The target is deoxyuridine 5'-triphosphate nucleotidohydrolase, the enzyme that hydrolyses dUTP to dUMP. The site addressed here is a short helical stretch and the loops around it, and the binder is a helical miniprotein of 72 residues.

Target sequence: MIKVKIVRLKEKASLPAYATAHAAGMDVSACLDAPVTLEPSSSALIPTGLAIELPEGYEAQLRPRSGLALRHLISLPNSPATIDADYRGEVGVILINHGREPFTVNHGDRIAQMVVSKVDRVAFEEVDSLSDTERGEGGFGHTGVASKAE

Starting binder: MSELDRHIEEYEDKLEKGEIETYEEDLAWYEKWLAIVRRQGPSSEAFAPLVNVDLEEALEEEIAELRKKIAQ

Predicted starting complex, target first:
């Protein structure tokens, strides 16, 4: 298990937590002095009161929570929102309301998932051709895809 | 419209009228929703703007949450 350094920028901020032993992401909570209401079609940056230090070679991503997406049509317009290993600012969650009703964010509400993953850096080797495969240049699951072009 | 959009509209109508009162009732709607998505794919008017949400995955997660609430 890797260690990620975390600072509470506000005493009332909640640390991210995994909801279950098998969860891929952690719930991230809002840290607010007053509720923020998102009108339909609007967006807002929601502070978390947290800053993190990822180890080198790791990133964090902020992703929508399924309940907010399904029940309220709330997502993150920049998801997957990448946090690089050298970022030291406050973690903020941008939310957008695609629903037809106002949506209010209260302090402590769980507003996003955070996933921490290792990332490789690559160097490209430019070639004239690629090796053959059974799929070849078919793409899009050519052998198993039902036609839509009709 | 599509079967998926009709299901979503029917669910929202029942919810607005207060006709979904238990976690078991809510779960039944979500399970049928997932079945439609698996059979016909996830395309819907209601969720088209949420391009960065995998609808099947999101439905699986919510069903799991509802089952936990039912089991206590």
């Amino acid at each position: 298990m890797i260690k990620v350094k975390i600072v509470r920028l506000k005493e009332k901020a909640s640390l991210p937590a995994y909801a279950t032993a098998h969860a891929a992401g952690m719930d991230v909570s809002a840290c607010l002095d007053a509720p923020v209401t998102l009108e339909p079609s609007s967006s807002a940056l929601i502070p978390t009161g947290l800053a993190i230090e990822l180890p080198e070679g790791y990133e964090a991503q902020l992703r929508p929570r399924s309940g907010l997406a399904l029940r309220h049509l709330i997502s993150l317009p920049n998801s997957p929102a990448t946090i690089d290993a050298d970022y030291r600012g406050e973690v903020g969650v941008i939310l957008i309301n695609h629903g037809r009703e106002p949506f209010t964010v209260n302090h402590g509400d769980r507003i996003a998932q955070m996933v921490v993953s290792k990332v490789d850096r690559v160097a490209f080797e430019e070639v004239d051709s690629l090796s053959d495969t059974e799929r070849g240049e078919g793409g899009f699951g050519h052998t198993g895809v039902a036609s839509k072009a009709e | 419209m599509s079967e998926l959009d009709r299901h979503i509209e029917e669910y929202e109508d029942k919810l607005e009228k207060g006709e979904i009162e238990t976690y078991e009732e809510d779960l039944a709607w979500y399970e049928k929703w997932l079945a439609i998505v698996r059979r016909q794919g996830p395309s819907s008017e209601a969720f088209a703007p949420l391009v960065n949400v995998d609808l099947e995955e999101a439905l699986e997660e919510e069903i799991a949450e509802l089952r936990k609430k039912i089991a206590q």

All structures, and all verdicts on whether a replacement strengthens, weakens or maintains binding, come from computation rather than experiment. Each mutant is built on and compared with the baseline, the best design so far.

## Pro49→Val

Pro49, in a binder loop, rests against target His98. Replacing it with valine gives a predicted loss. The mutant cannot be placed reliably on the target, perhaps because the rigid proline ring helps shape this loop.

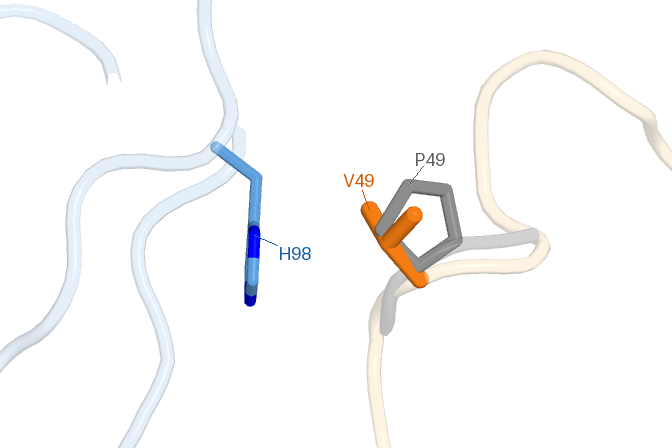
Pro49→Val beside target His98, with the old side chain gray, the new one orange and target residues blue. Dashes in these pictures mark polar contacts in a single prediction; the text counts only contacts that most of the models share.

## Glu62→Ser

Glu62, in the binder's third helix, hydrogen-bonds to target Ser66 and the Gly67 backbone, touches Leu70 and forms a salt bridge with Arg71. With serine here, predicted affinity decreases sharply. No convincing complex emerges; serine, short and uncharged, probably cannot sustain this network.

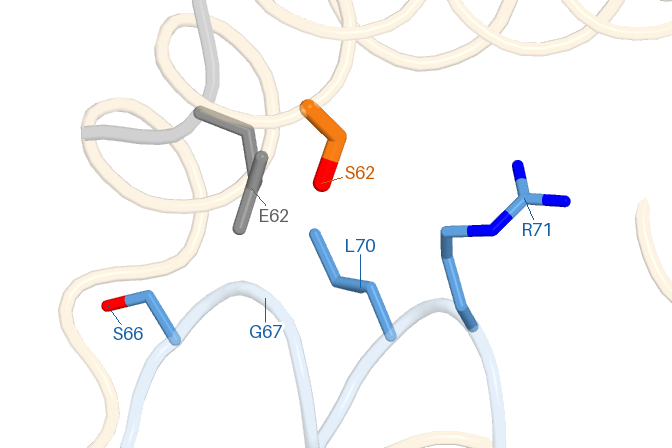
Glu62→Ser with target Ser66, Gly67, Leu70 and Arg71.

## Glu12→Asp

Glu12, in the binder's first helix, has no stable contact with the target. Shortening it to aspartate brings a predicted loss and leaves the binding mode uncertain. The contacts do not explain why.

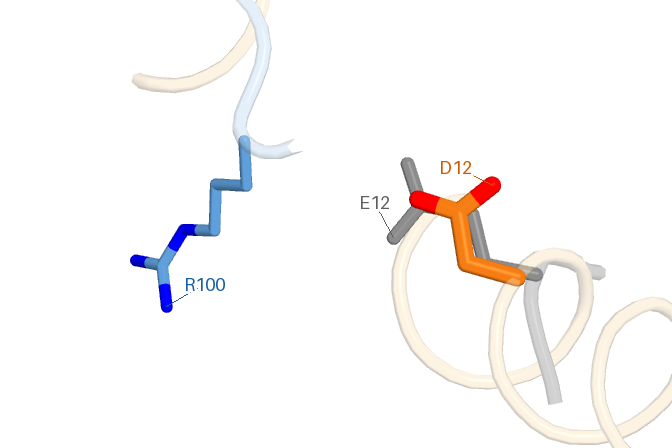
Glu12→Asp with target Arg100.

## Asn52→Arg

The binder's loop residue Asn52 hydrogen-bonds to the backbone of target Leu76 and lies against Ser79. Arginine in its place causes a large predicted loss. No dependable model of the complex results, but the long, charged side chain may fit poorly so near the target backbone.

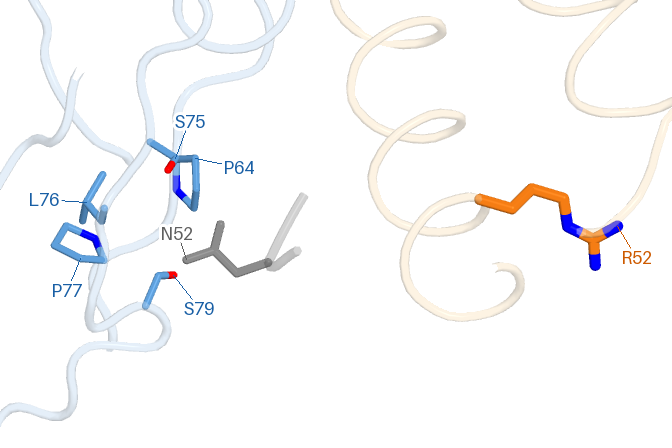
Asn52→Arg laid onto the baseline pose, near target Leu76 and Ser79.

## Tyr30→Phe

Tyr30, in the binder's second helix, lies against target Leu70 and Arg71. When phenylalanine replaces it, predicted affinity increases, and this mutant becomes the baseline. The ring keeps both partners, and binder Tyr11 and Leu15 now reach target Arg71. Binder Glu16 also approaches the like-charged target Glu101, while binder Glu61 leaves target Ser66. Removing the hydroxyl may spare the cost of burying a polar group.

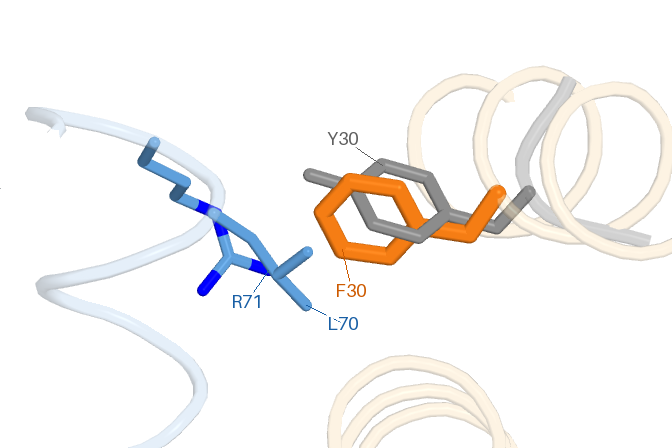
Tyr30→Phe with target Leu70 and Arg71.

## Leu50→His

From the binder loop, Leu50 nestles among target Ala69, Leu73, Ser75 and His98. Histidine here produces a large predicted loss. The binder no longer finds a clear position, suggesting that a polar ring is ill suited to this partly hydrophobic patch.

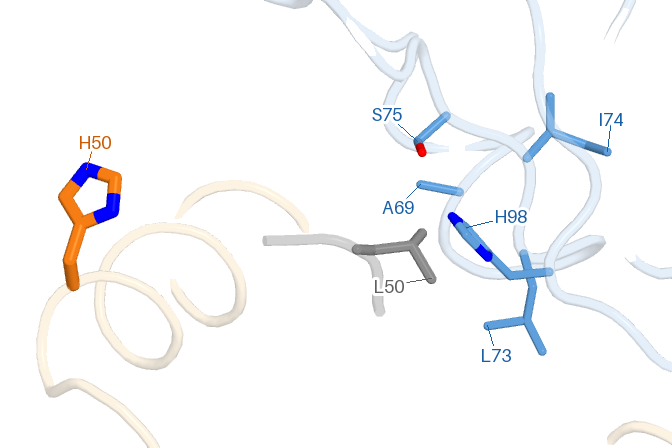
Leu50→His laid onto the baseline pose, among target Ala69, Leu73, Ser75 and His98.

## Leu50→Met/Asn52→Gly

This mutant puts methionine into the same patch and removes the side chain of Asn52, which in the baseline hydrogen-bonds to the target backbone at Leu76 and Ser79. Predicted affinity is essentially unchanged, and the baseline stays. Met50 keeps leucine's partners and adds target Ile74, whereas Gly52 only grazes target Pro64 and Ser79. Both replacements may be tolerated, or one may offset the other.

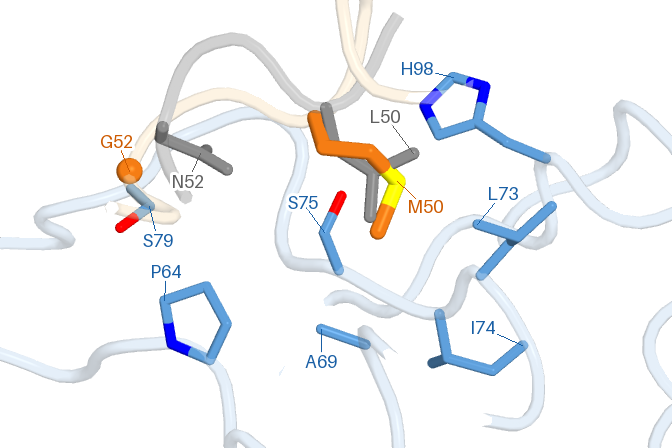
Leu50→Met/Asn52→Gly with target residues including Pro64, Leu73, Ile74 and Ser79.

## Trp33→Phe

Trp33, in the binder's second helix, leans on target Leu70. Predicted affinity decreases with phenylalanine. The smaller ring apparently cannot reach the target steadily. Binder Tyr11 and Leu15 also lose target Arg71, although binder Glu61 gains a hydrogen bond to target Gln113.

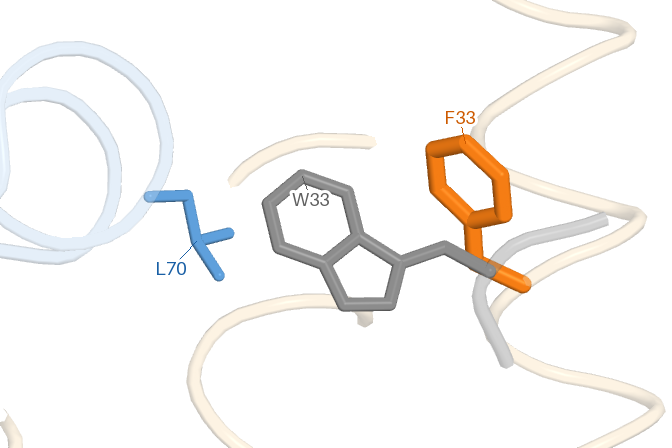
Trp33→Phe with target Leu70.

## Phe47→Arg/Leu59→Phe

Phe47 in the binder loop covers target Ala69, Leu70 and Leu73, and Leu59 in the binder's third helix also meets Leu70. The paired replacements give a large predicted loss, with no trustworthy bound arrangement. A charge on a hydrophobic surface, crowding by the new ring, or both could be responsible.

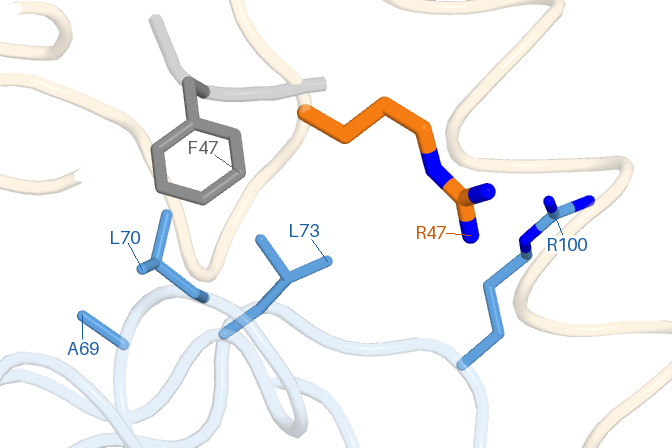
Phe47→Arg laid onto the baseline pose, with target Ala69, Leu70, Leu73 and Arg100.

## Ala28→Glu/Glu62→Asp

Ala28, in the binder's second helix, makes no lasting target contact, while binder Glu62 engages target Gly67, Leu70 and Arg71. Predicted affinity decreases steeply in this mutant, and its placement is uncertain. Aspartate keeps the charge but may lack the reach, which would agree with the serine result, though an effect of Glu28 cannot be excluded.

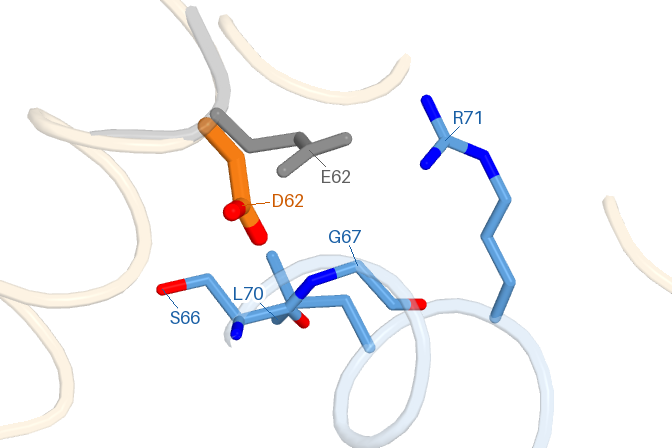
Glu62→Asp laid onto the baseline pose, with target Ser66, Gly67, Leu70 and Arg71.

## Glu12→Leu

In the current baseline, binder Glu12 just brushes target Arg100. Leucine yields a large predicted gain and is carried forward. It settles against target Leu73, probably extending the hydrophobic interface in a way that neither glutamate nor aspartate can.

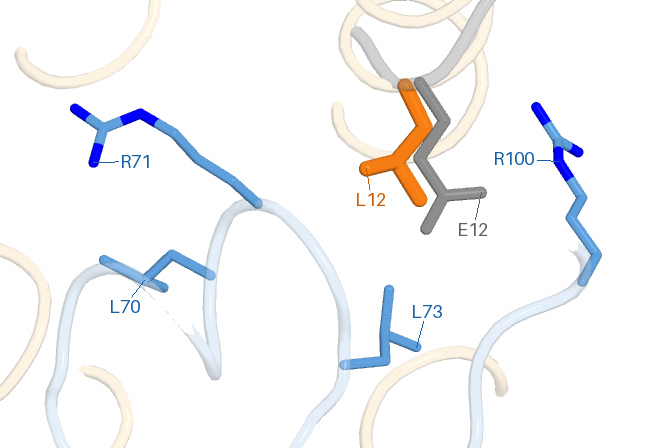
Glu12→Leu with target Leu70, Arg71, Leu73 and Arg100.

## Ala46→Ile/Lys68→Arg

Ala46 in the binder loop skims target Leu73, and Lys68 in the binder's third helix lightly touches target Ala19 and Thr20. Together the replacements give a predicted gain, and both enter the baseline. Ile46 remains marginal, Arg68 lies against target Thr20, and binder Tyr11 gains a hydrogen bond to target Arg71. Arginine's longer reach may help, but neither replacement can be credited alone.

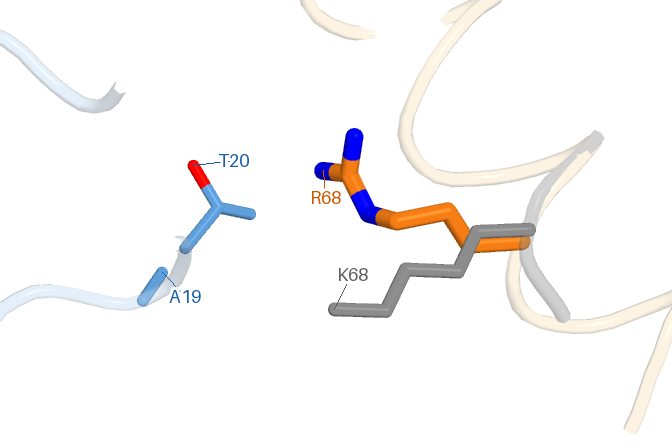
Lys68→Arg with target Ala19 and Thr20.

## Arg68→Thr

Threonine now replaces the binder arginine that rests on target Thr20. Predicted affinity holds about level, and the baseline keeps Arg68. Thr68 has no persistent contact, so the Thr20 interaction seems to matter little, and the preceding gain may owe something to Ile46.

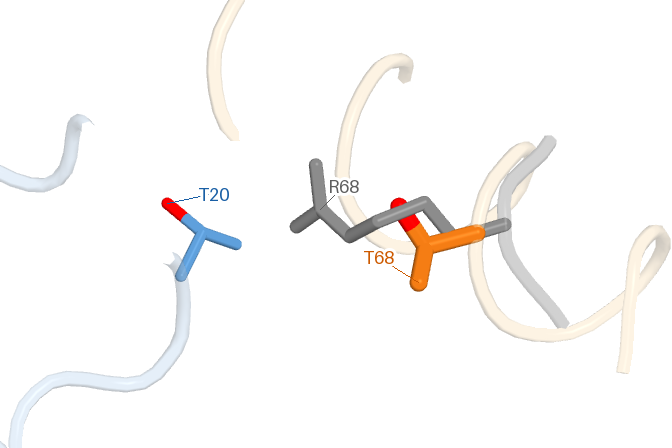
Arg68→Thr with target Thr20.

## Leu12→Val/Asn52→Leu

Binder Leu12 touches target Leu73, and binder Asn52 bonds to the backbone of target Leu76. Replacing both leads to a large predicted loss. Val12 merely grazes target Arg100, and Leu52 trades the hydrogen bond for contact with target Ala69. The backbone of binder Leu50 gains a bond to target Ser75, but binder Glu9, Tyr11 and Phe47 lose interactions with target Arg100, Arg71 and Ala69, respectively. Valine may be too short and leucine may shift the loop; their effects cannot be separated.

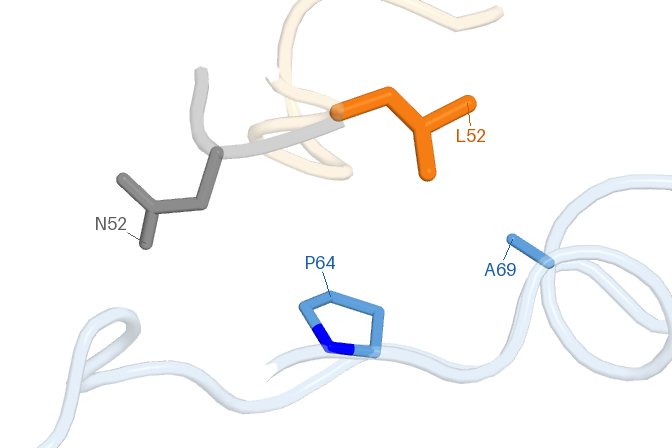
Asn52→Leu near target Pro64 and Ala69, with the baseline binder laid onto the mutant's pose.

## Phe47→Ile

Binder Phe47, spanning target Ala69, Leu70 and Leu73, becomes isoleucine. The result is a predicted loss. Ile47 makes only glancing contact with Leu73, and binder Asn52 loses its bond to target Leu76. Hydrophobicity alone seems insufficient without the breadth of the ring.

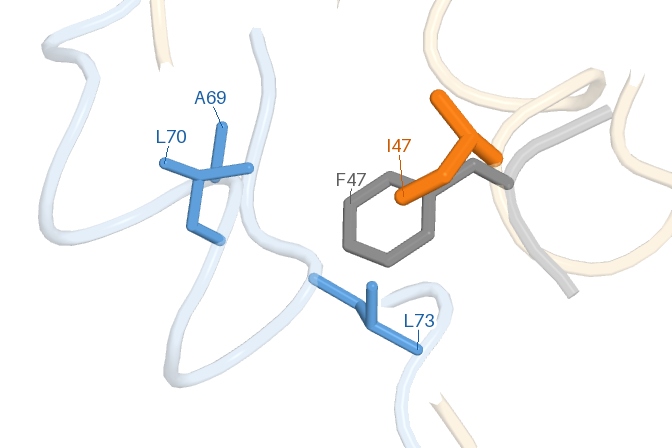
Phe47→Ile with target Ala69, Leu70 and Leu73.

## Glu16→Asp/Glu65→Lys

Glu16, in the binder's first helix, forms a salt bridge with target Arg100 and touches the like-charged Glu101; Glu65, in its third helix, has no regular partner. The mutant shows no appreciable predicted change and is not carried forward. Asp16 keeps both charge interactions, while Lys65 hydrogen-bonds to target Ser66 but sits near the positive target Arg65. Binder Tyr11 loses its bond to target Arg71, and binder Phe47 its contact with target Ala69. These effects may roughly cancel.

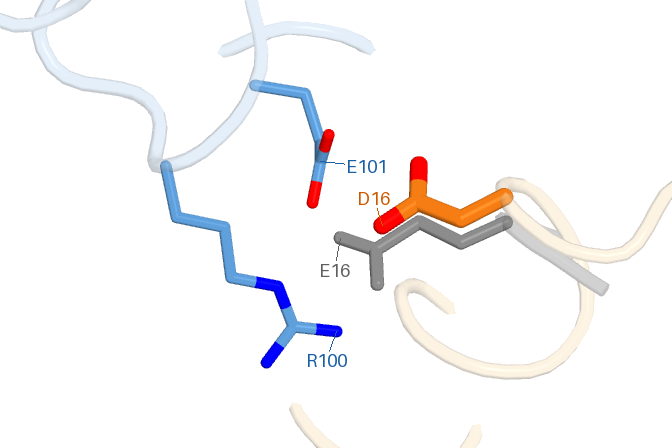
Glu16→Asp with target Arg100 and Glu101.

## The resulting design

The best design carries Glu12→Leu/Tyr30→Phe/Ala46→Ile/Lys68→Arg. It shows a large predicted gain over the start, and its interface is modelled with confidence.

Final binder: MSELDRHIEEYLDKLEKGEIETYEEDLAWFEKWLAIVRRQGPSSEIFAPLVNVDLEEALEEEIAELRRKIAQ

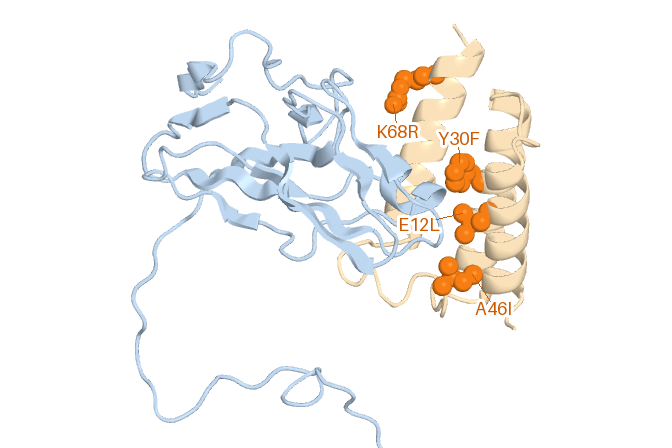
The final complex, with the target pale blue, the binder pale orange and side chains that differ from the start as orange spheres.

The predictions favor a hydrophobic cover over target Ala69, Leu70 and Leu73. On the binder, this means leucine at 12, phenylalanine at 30 and 47, tryptophan at 33, and leucine or possibly methionine at 50, with Pro49 alongside against target His98. Around that cover, the favored design keeps acidic side chains facing the target's arginines: binder Asp26 and Glu62 meet Arg71, and binder Glu9, Asp13 and Glu16 meet Arg100. Binder position 62 appears to need a full-length glutamate, and position 52 a compact residue such as asparagine, whereas 68, and perhaps 16 and 65, are more forgiving.

On the same computed evidence, a binder should avoid smaller side chains at 33, 47 and 62, acidic ones at 12, a polar ring at 50 and a bulky residue at 52.